A minibinder against a Phascolarctobacterium head-tail adaptor protein

The surface our binder covers on this Phascolarctobacterium head-tail adaptor protein is a patch of beta strands and neighbouring loops, rich in arginine and lysine. The binder, 89 residues long, meets it mainly with its third helix. Every structure and binding effect here is a prediction from computer-built interfaces, with nothing measured.

The target: MNPGKLNKRIDLLESVWSGDGQGGRKQEWNLFRNVAAAVVQQAFSSAAIQGAESSLAITEITIRKIPVELTGWRVRYKNEIYEVLSCDNTAADRTILQCRKIVKR

The starting binder: MSLMEFEEELEEFLKEFFEENPNGSPQDFYDAYQALMKEVEGSEGARELVKDVFFNYMYRFLTQNLGIEVPPDAQSVEDLIEAYKKALQ

The two are predicted to dock like this:
């Protein structure tokens, strides 16, 4: 694969569970690694679909092969947080992530 | 040596390098980066790995160890060096 197409930077965020001091647990998201990436965001031309369905859009992120299963992790890109819905490691030289932006309202 | 083996050695080297130089100046880190880039100037693949891996460890050093904000559009080691220099002003 041509690494020159990895022209963006992303943070890979790993879930860490810790005790809250009261017998409960809380989830935190820690920087695991900042990596070069190709980021392809779905763009739909229908205004109705974009307005009603933008939180369902899939962002495809390609990185150099990493020997870690990333499903359920998070990505930070341009100060936006995405959840990793699937992680495809079948290619020899790259890992492909299907991500969805986490919308906070 | 394969690029995968080079990447593993580069990761270990840079992890240790930043741990051993917690007071390194922007110029110290840039000199190290340029030295590594010169070592790999004959290989496009190795050059891209040096850029990517060095960025990661410097980014972690700036944001995690020093608490320096890095602009979200930073894409190169030079961008990180500039961010570090500005934080020292």
């Amino acid at each position: 694969m041509n690494p020159g197409k990895l022209n963006k930077r992303i943070d890979l965020l790993e879930s860490v569970w810790s005790g809250d001091g009261q017998g409960g647990r809380k989830q935190e998201w820690n920087l695991f690694r900042n990596v070069a990436a190709a980021v392809v965001q779905q763009a739909f031309s229908s205004a109705a679909i974009q307005g009603a369905e933008s939180s369902l859009a899939i962002t495809e992120i390609t990185i150099r092969k990493i020997p870690v299963e990333l499903t359920g992790w998070r990505v930070r890109y341009k100060n936006e947080i995405y959840e990793v819905l699937s992680c495809d490691n079948t290619a020899a030289d790259r890992t492909i992530l299907q991500c969805r932006k986490i919308v906070k309202r | 040596m394969s690029l995968m083996e080079f990447e593993e050695e580069l990761e270990e080297f840079l992890k240790e390098f930043f741990e051993e130089n917690p007071n390194g100046s922007p110029q110290d880190f840039y000199d190290a980066y340029q030295a590594l880039m010169k070592e790999v100037e004959g290989s496009e693949g190795a050059r891209e790995l040096v850029k990517d891996v060095f960025f990661n460890y410097m980014y972690r050093f700036l944001t995690q160890n020093l608490g320096i904000e890095v602009p979200p559009d930073a894409q190169s080691v030079e961008d990180l060096i500039e961010a570090y220099k500005k934080a020292l002003q």

Each trial mutates the parent, the best design so far. Mutated residues always belong to the binder, and the residues they touch belong to the target.

Trial 1. Lys51, on helix 3, only grazes the target's Arg9. Is p.Lys51Val predicted to help, hurt or be neutral?

Result: It helps, and becomes the parent. Val51 still only grazes Arg9, but the binder's Glu48 gains a salt bridge to the target's Arg64. Removing a positive charge beside a basic surface plausibly eases repulsion.

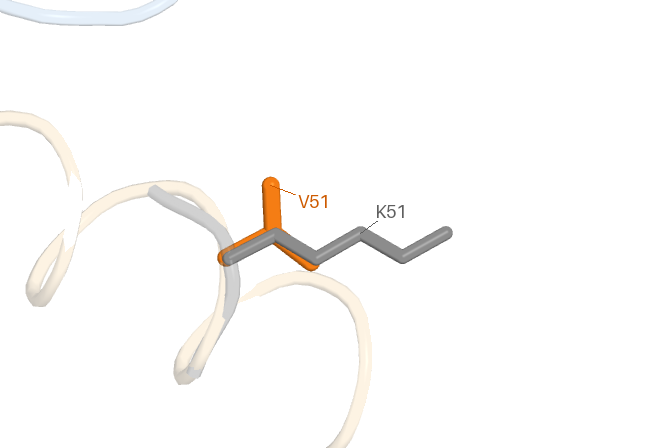
The p.Lys51Val site, with no target residue near enough to draw; close-ups show old side chains gray, new ones orange and target residues blue. The close-ups each come from a single predicted structure, whose polar contacts are dashed; the description keeps to bonds found in a majority of the models.

Trial 2. Met4 in helix 1 has no steady contact, Phe55 lies against Arg9 and Asn34, and the loop residue Gln75 hydrogen-bonds to the Asn7 backbone. Do p.Met4Phe, p.Phe55Met and p.Gln75Glu weaken or strengthen predicted binding?

Result: They strengthen it, and all are carried forward. Phe4 makes no steady contact, Met55 keeps only Arg9, and Glu75 brushes Asn7, Lys8, Arg9 and Lys78. Negative charge may suit those basic neighbours, but no single mutation can take the credit.

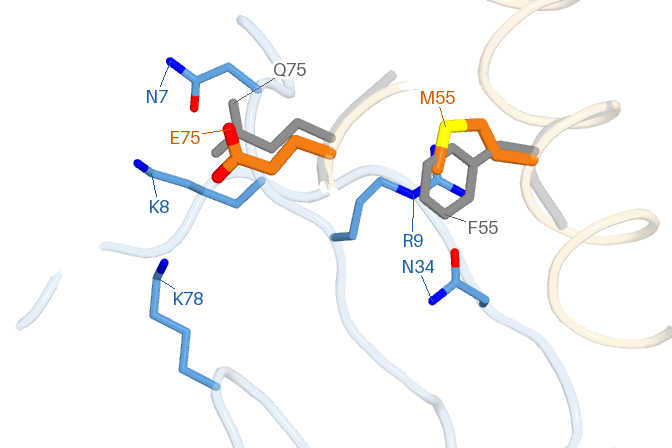
p.Gln75Glu and p.Phe55Met with target Asn7, Lys8, Arg9, Asn34 and Lys78.

Trial 3. Met55 rests on Arg9, and Glu75 is at the fringe. Tyr59 hydrogen-bonds to Asp11 and packs against Asp11, Leu31 and Asn34. What is the computed verdict on p.Met55Ala, p.Tyr59Glu and p.Glu75Met?

Result: Strongly detrimental, so the parent stays. No reliable bound structure emerges. Trading the ring for an acid beside Asp11 is a plausible cause, though the other mutations may contribute.

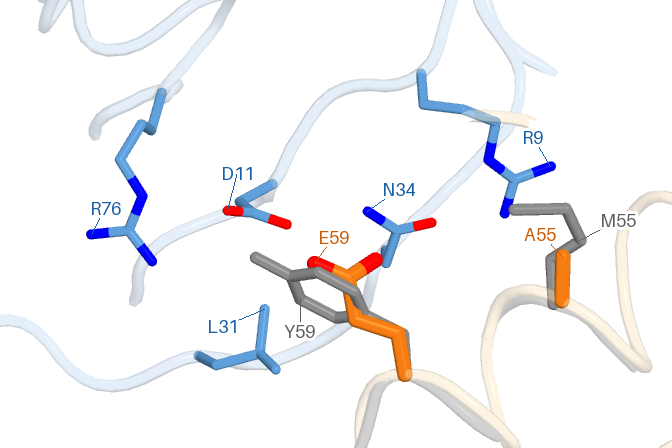
p.Tyr59Glu and p.Met55Ala laid onto the parent's pose, with target Arg9, Asp11, Leu31 and Asn34.

Trial 4. Again take Tyr59, which touches Asp11, Leu31 and Asn34. Could p.Tyr59Lys alone give a tighter predicted hold?

Result: No, a far looser one, and the binder cannot be placed with confidence. Lysine could in principle pair with Asp11, so this site probably needs the ring's broad surface and hydroxyl more than a complementary charge.

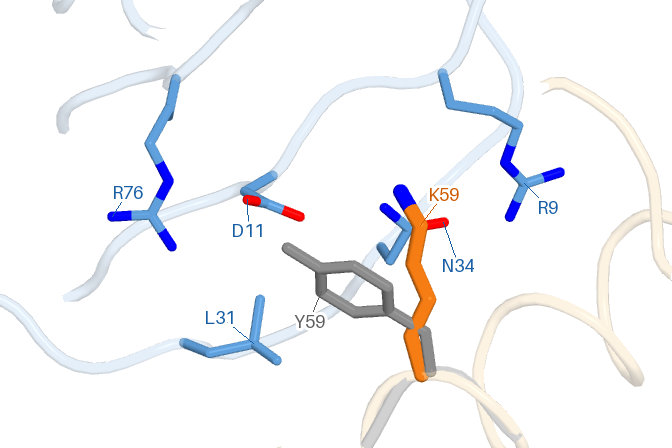
p.Tyr59Lys laid onto the parent's pose, with target Asp11, Leu31 and Asn34.

Trial 5. Asp52 forms salt bridges with Arg9 and Arg64, has backbone hydrogen bonds involving Arg9 and Ala36, and lies against Ala36. Would you say p.Asp52Glu raises predicted binding?

Result: It doesn't; it lowers it sharply, leaving no dependable pose. The charge is unchanged, so the extra methylene likely pushes the carboxylate out of register with its partners.

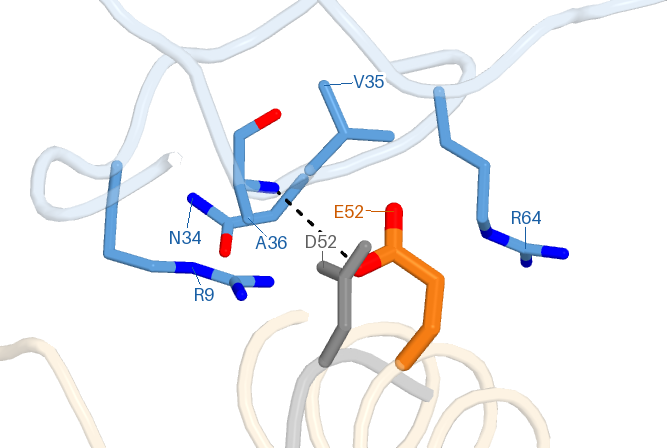
p.Asp52Glu with target Arg9, Ala36 and Arg64.

Trial 6. Asn56 leans on Arg33 and hydrogen-bonds to the Asn34 backbone. Is p.Asn56Glu predicted to be better, worse or a tie?

Result: Much worse, with the binding arrangement uncertain. An amide can both donate and accept hydrogen bonds along a strand. Glutamate is longer and its carboxylate only accepts, which may explain why an acid fails even beside an arginine.

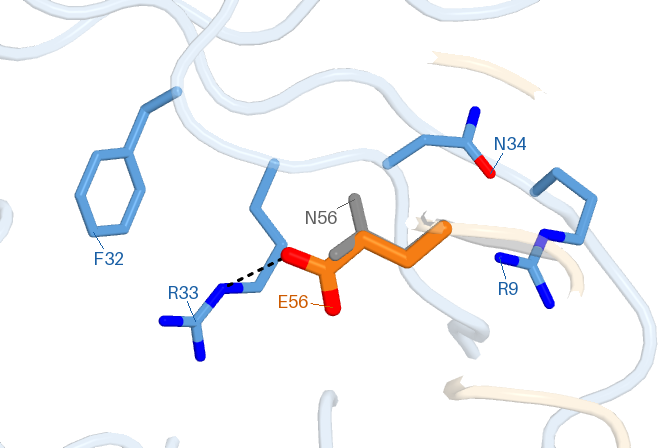
p.Asn56Glu with target Arg33 and Asn34.

Trial 7. Asn56 holds Arg33 and Asn34, Arg60 hydrogen-bonds to the backbone of Leu31 and Phe32, and Glu75 makes only light contact. How would you rate p.Asn56Tyr, p.Arg60Met and p.Glu75Gln for predicted binding?

Result: They hurt badly, and no trustworthy complex is found. Tyrosine may be too bulky here, and methionine lacks arginine's hydrogen-bond donors, but the effects cannot be separated.

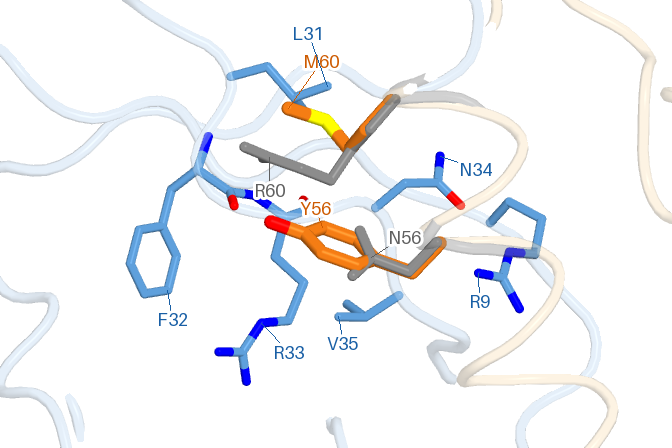
p.Asn56Tyr and p.Arg60Met laid onto the parent's pose, with target Leu31, Phe32, Arg33 and Asn34.

Trial 8. Glu82, in helix 4, has no lasting contact with the target. Does p.Glu82Ala weaken or strengthen modelled binding?

Result: Neither; it is about steady, and the parent stays. Ala82 likewise makes no lasting contact, which probably explains the tolerance.

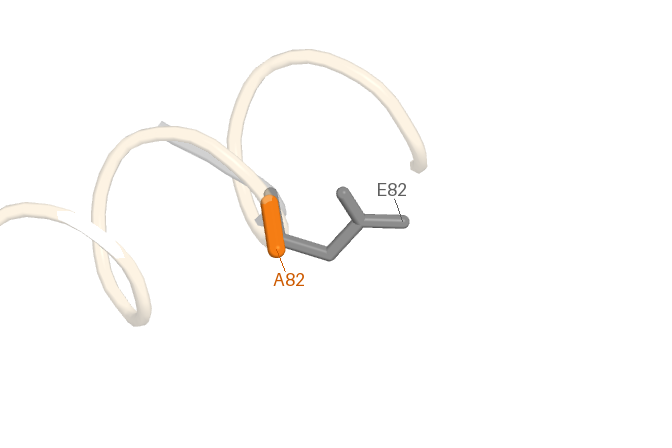
p.Glu82Ala, with no target residue near enough to draw.

Trial 9. Asp52 bridges Arg9 and Arg64, while Asn56 and Arg60 bond to the backbone of Asn34, Leu31 and Phe32. What verdict do you expect on p.Asp52Trp, p.Asn56Tyr and p.Arg60Phe?

Result: Severely detrimental in the prediction, with no credible pose. Large aromatic rings probably crowd this polar surface without replacing its salt bridges and hydrogen bonds.

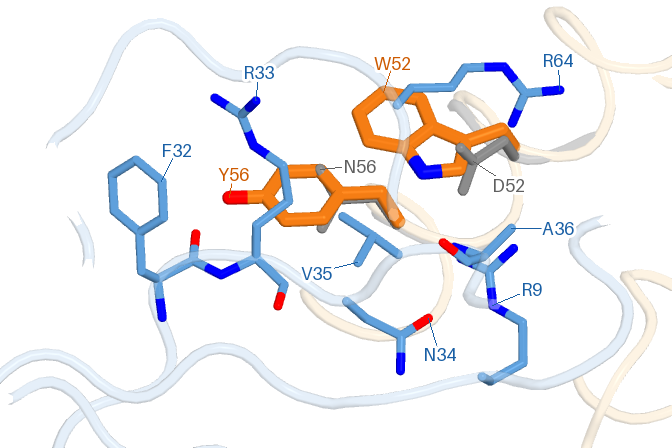
p.Asp52Trp and p.Asn56Tyr laid onto the parent's pose, with target Arg9, Arg33, Asn34, Ala36 and Arg64.

Trial 10. Met55 covers Arg9, Tyr59 spans Asp11, Leu31 and Asn34, and Glu75 skims the edge. Could p.Met55Gln, p.Tyr59Ser and p.Glu75Tyr tighten the computed hold?

Result: No, it is much looser, and the binder's placement is unresolved. Serine keeps a hydroxyl but lacks tyrosine's reach and surface. That fits the earlier losses at 59, although this trial does not isolate it.

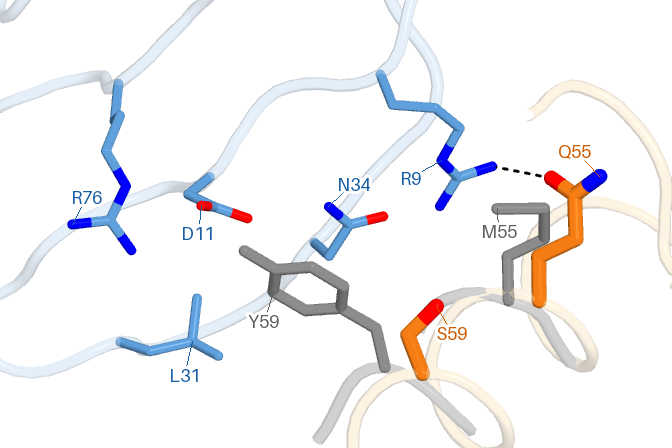
p.Tyr59Ser and p.Met55Gln with target Arg9, Asp11, Leu31 and Asn34.

Trial 11. Val53 sits on helix 3 without steadily touching the target. Does p.Val53Ile raise predicted binding?

Result: It doesn't; binding is roughly flat, and the parent stays. Ile53 just reaches Arg33, and the binder's Glu11 gains a salt bridge to that arginine. Evidently a new contact need not bring a gain.

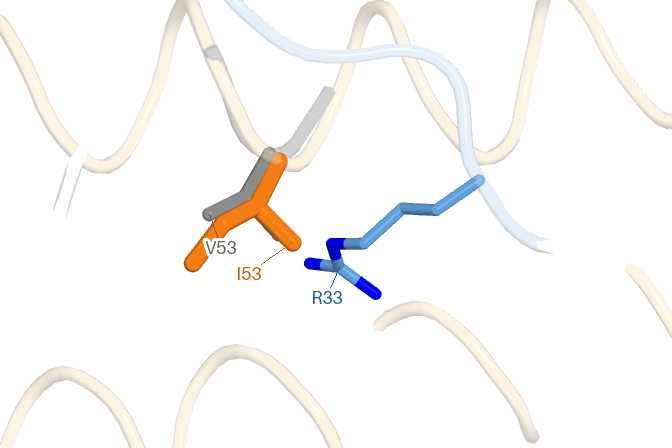
p.Val53Ile with target Arg33.

Trial 12. Leu49 packs against the target's Arg64, the binder's Gln64 rests on Leu31, and Ala74, in a loop, grazes Arg9. Are p.Leu49Tyr, p.Gln64Asn and p.Ala74Leu together better, worse or a tie?

Result: Far worse in the prediction. Tyr49 and Leu74 keep the old contacts, and Asn64 bonds to the Leu31 backbone. Elsewhere, Glu48 loses its salt bridge, Tyr59 lets go of Asp11, and the binder's Arg60 nears the like-charged Arg33. The helix may have shifted, though we cannot say which mutation is responsible.

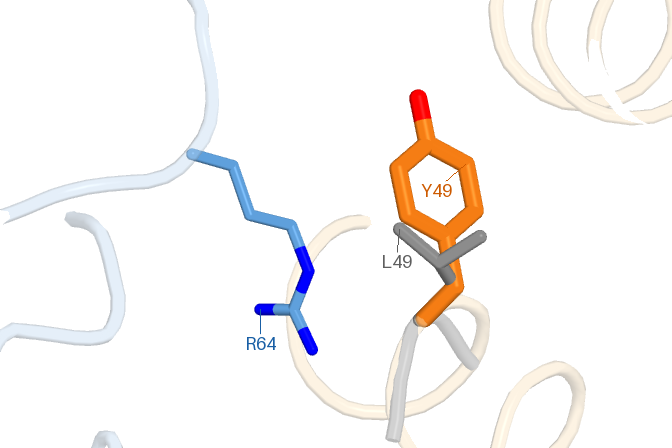
p.Leu49Tyr with target Arg64.

Trial 13. Leu49 lies on Arg64, Arg60 bonds to the Leu31 and Phe32 backbone, and Asp73, in a loop, brushes Lys78. Do p.Leu49Phe, p.Arg60Val and p.Asp73Asn help, hurt or leave modelled binding alone?

Result: They hurt greatly. Phe49 and Asn73 keep their contacts, but Val60 merely grazes Leu31. The lost backbone hydrogen bonds are the likeliest cause, though Arg60 is not changed alone.

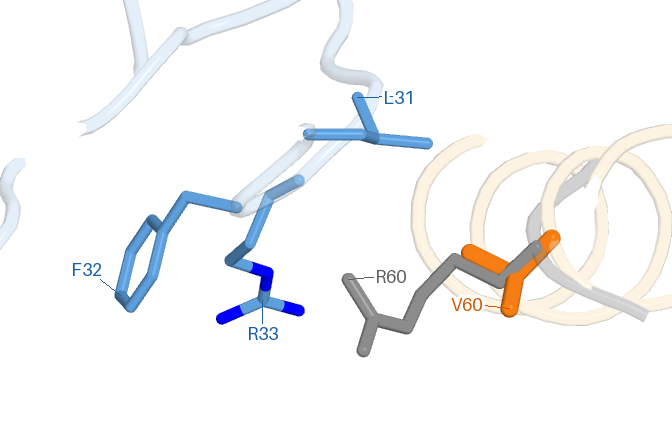
p.Arg60Val with target Leu31, Phe32 and Arg33.

Trial 14. Val40 in helix 2 has no steady contact, while Glu48 pairs with Arg64 and Leu49 packs against it. Do p.Val40Ala, p.Glu48Gln and p.Leu49Ile weaken or strengthen predicted binding?

Result: They weaken it greatly. Ala40 makes no steady contact, Gln48 only skims Pro3 and Gly4, and Ile49 hardly reaches Arg64. The binder's Gln64 also leaves Leu31. Poorer packing, lost charge or a disturbed binder fold could each contribute.

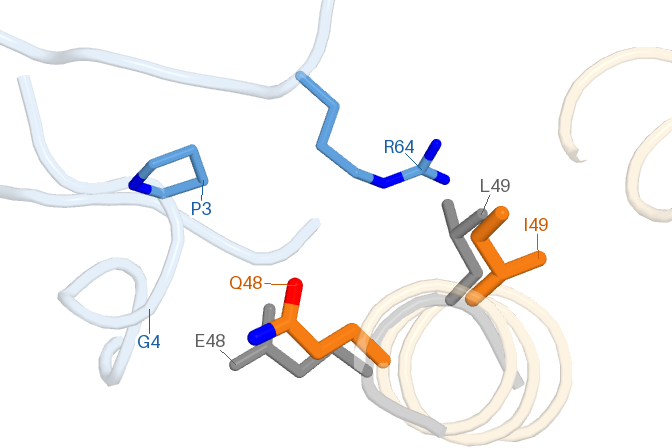
p.Glu48Gln and p.Leu49Ile with target Pro3, Gly4 and Arg64.

Trial 15. Consider Glu48 alone, with its salt bridge to Arg64. What is the computed verdict on p.Glu48Asp?

Result: About neutral, so the parent stays. The shorter Asp48 only grazes Arg64, and the salt bridge is gone. That bridge therefore seems dispensable, at least while the negative charge remains, and is unlikely by itself to explain trial 14.

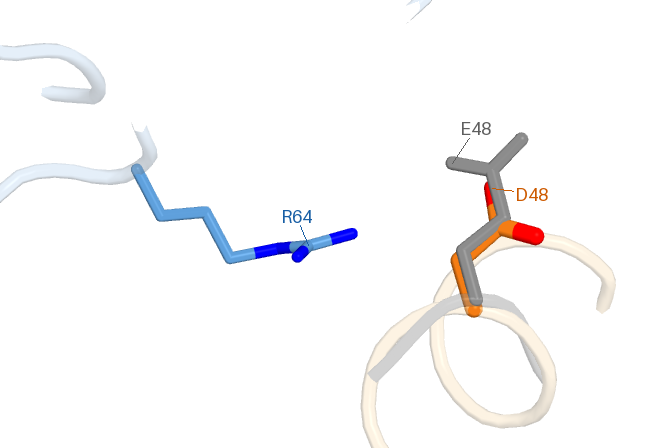
p.Glu48Asp with target Arg64.

Trial 16. Asn56 lies against Arg33 and bonds to the Asn34 backbone. Could p.Asn56Gly give a tighter predicted hold?

Result: No, a much looser one. Gly56 only brushes Arg9 and Asn34, and the binder's Pro72 comes off Lys78 and Asn79, although its Glu11 now pairs with Arg33. As with the larger replacements, the loss of a well-fitted amide is a likely reason, and glycine may also loosen the helix.

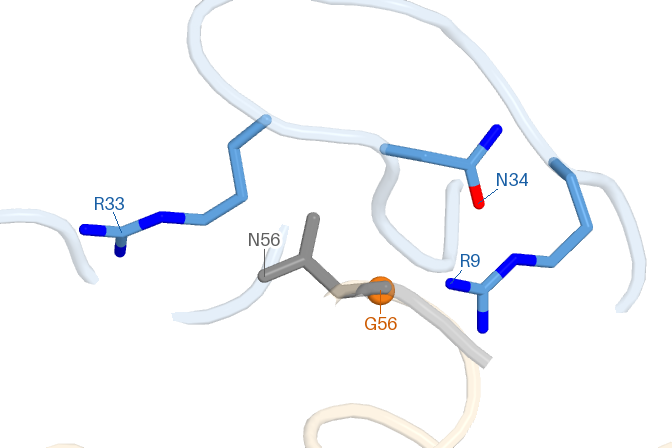
p.Asn56Gly with target Arg9, Arg33 and Asn34.

Trial 17. Ser43, in a loop, makes no steady target contact. Would you say p.Ser43Asp raises predicted binding?

Result: It doesn't; binding is essentially flat, and the parent stays. Asp43 makes no steady contact either, so its charge is probably too remote to matter.

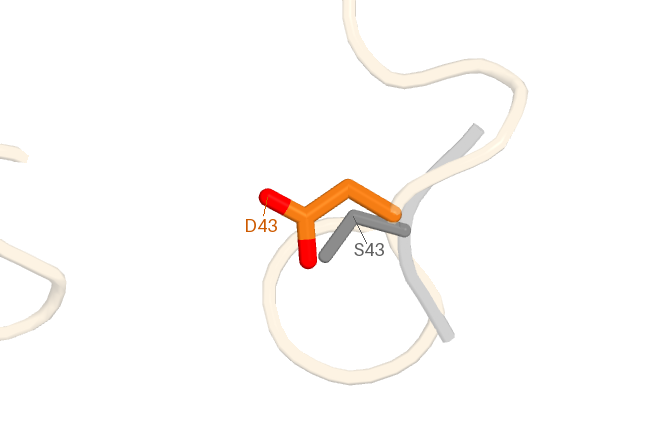
p.Ser43Asp, with no target residue near enough to draw.

The best design overall comes from trial 2 and carries p.Met4Phe, p.Lys51Val, p.Phe55Met and p.Gln75Glu. It is predicted to bind better than the start, with a confidently modelled interface.

Its sequence: MSLFEFEEELEEFLKEFFEENPNGSPQDFYDAYQALMKEVEGSEGARELVVDVFMNYMYRFLTQNLGIEVPPDAESVEDLIEAYKKALQ

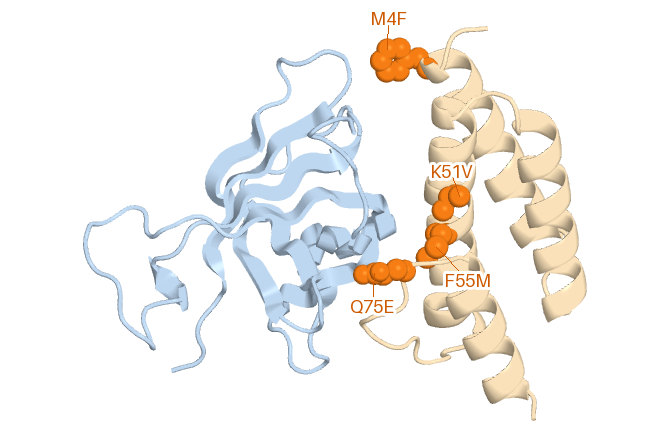
The final complex, target pale blue and binder pale orange, with side chains that differ from the start as orange spheres.

So what does this target want? The predictions favor a helix carrying precisely sized polar groups: aspartate at 52 between the target's Arg9 and Arg64, asparagine at 56 against the Asn34 backbone, and tyrosine at 59 across Asp11, Leu31 and Asn34. Single mutations at each are very costly. Combined mutations also support, less firmly, arginine at 60 for the Leu31 and Phe32 backbone and leucine at 49 against Arg64. The binder's Met55, Gln64 and Pro72 supply further packing.

Around that core, the predictions favor valine over lysine at 51, accept either acid at 48, and tolerate the changes tried at 43, 53 and 82. They argue against lengthening Asp52, giving up the Tyr59 ring, or replacing the strand-facing polar residues with bulky or greasy ones, and against choosing a side chain for complementary charge when its shape does not fit.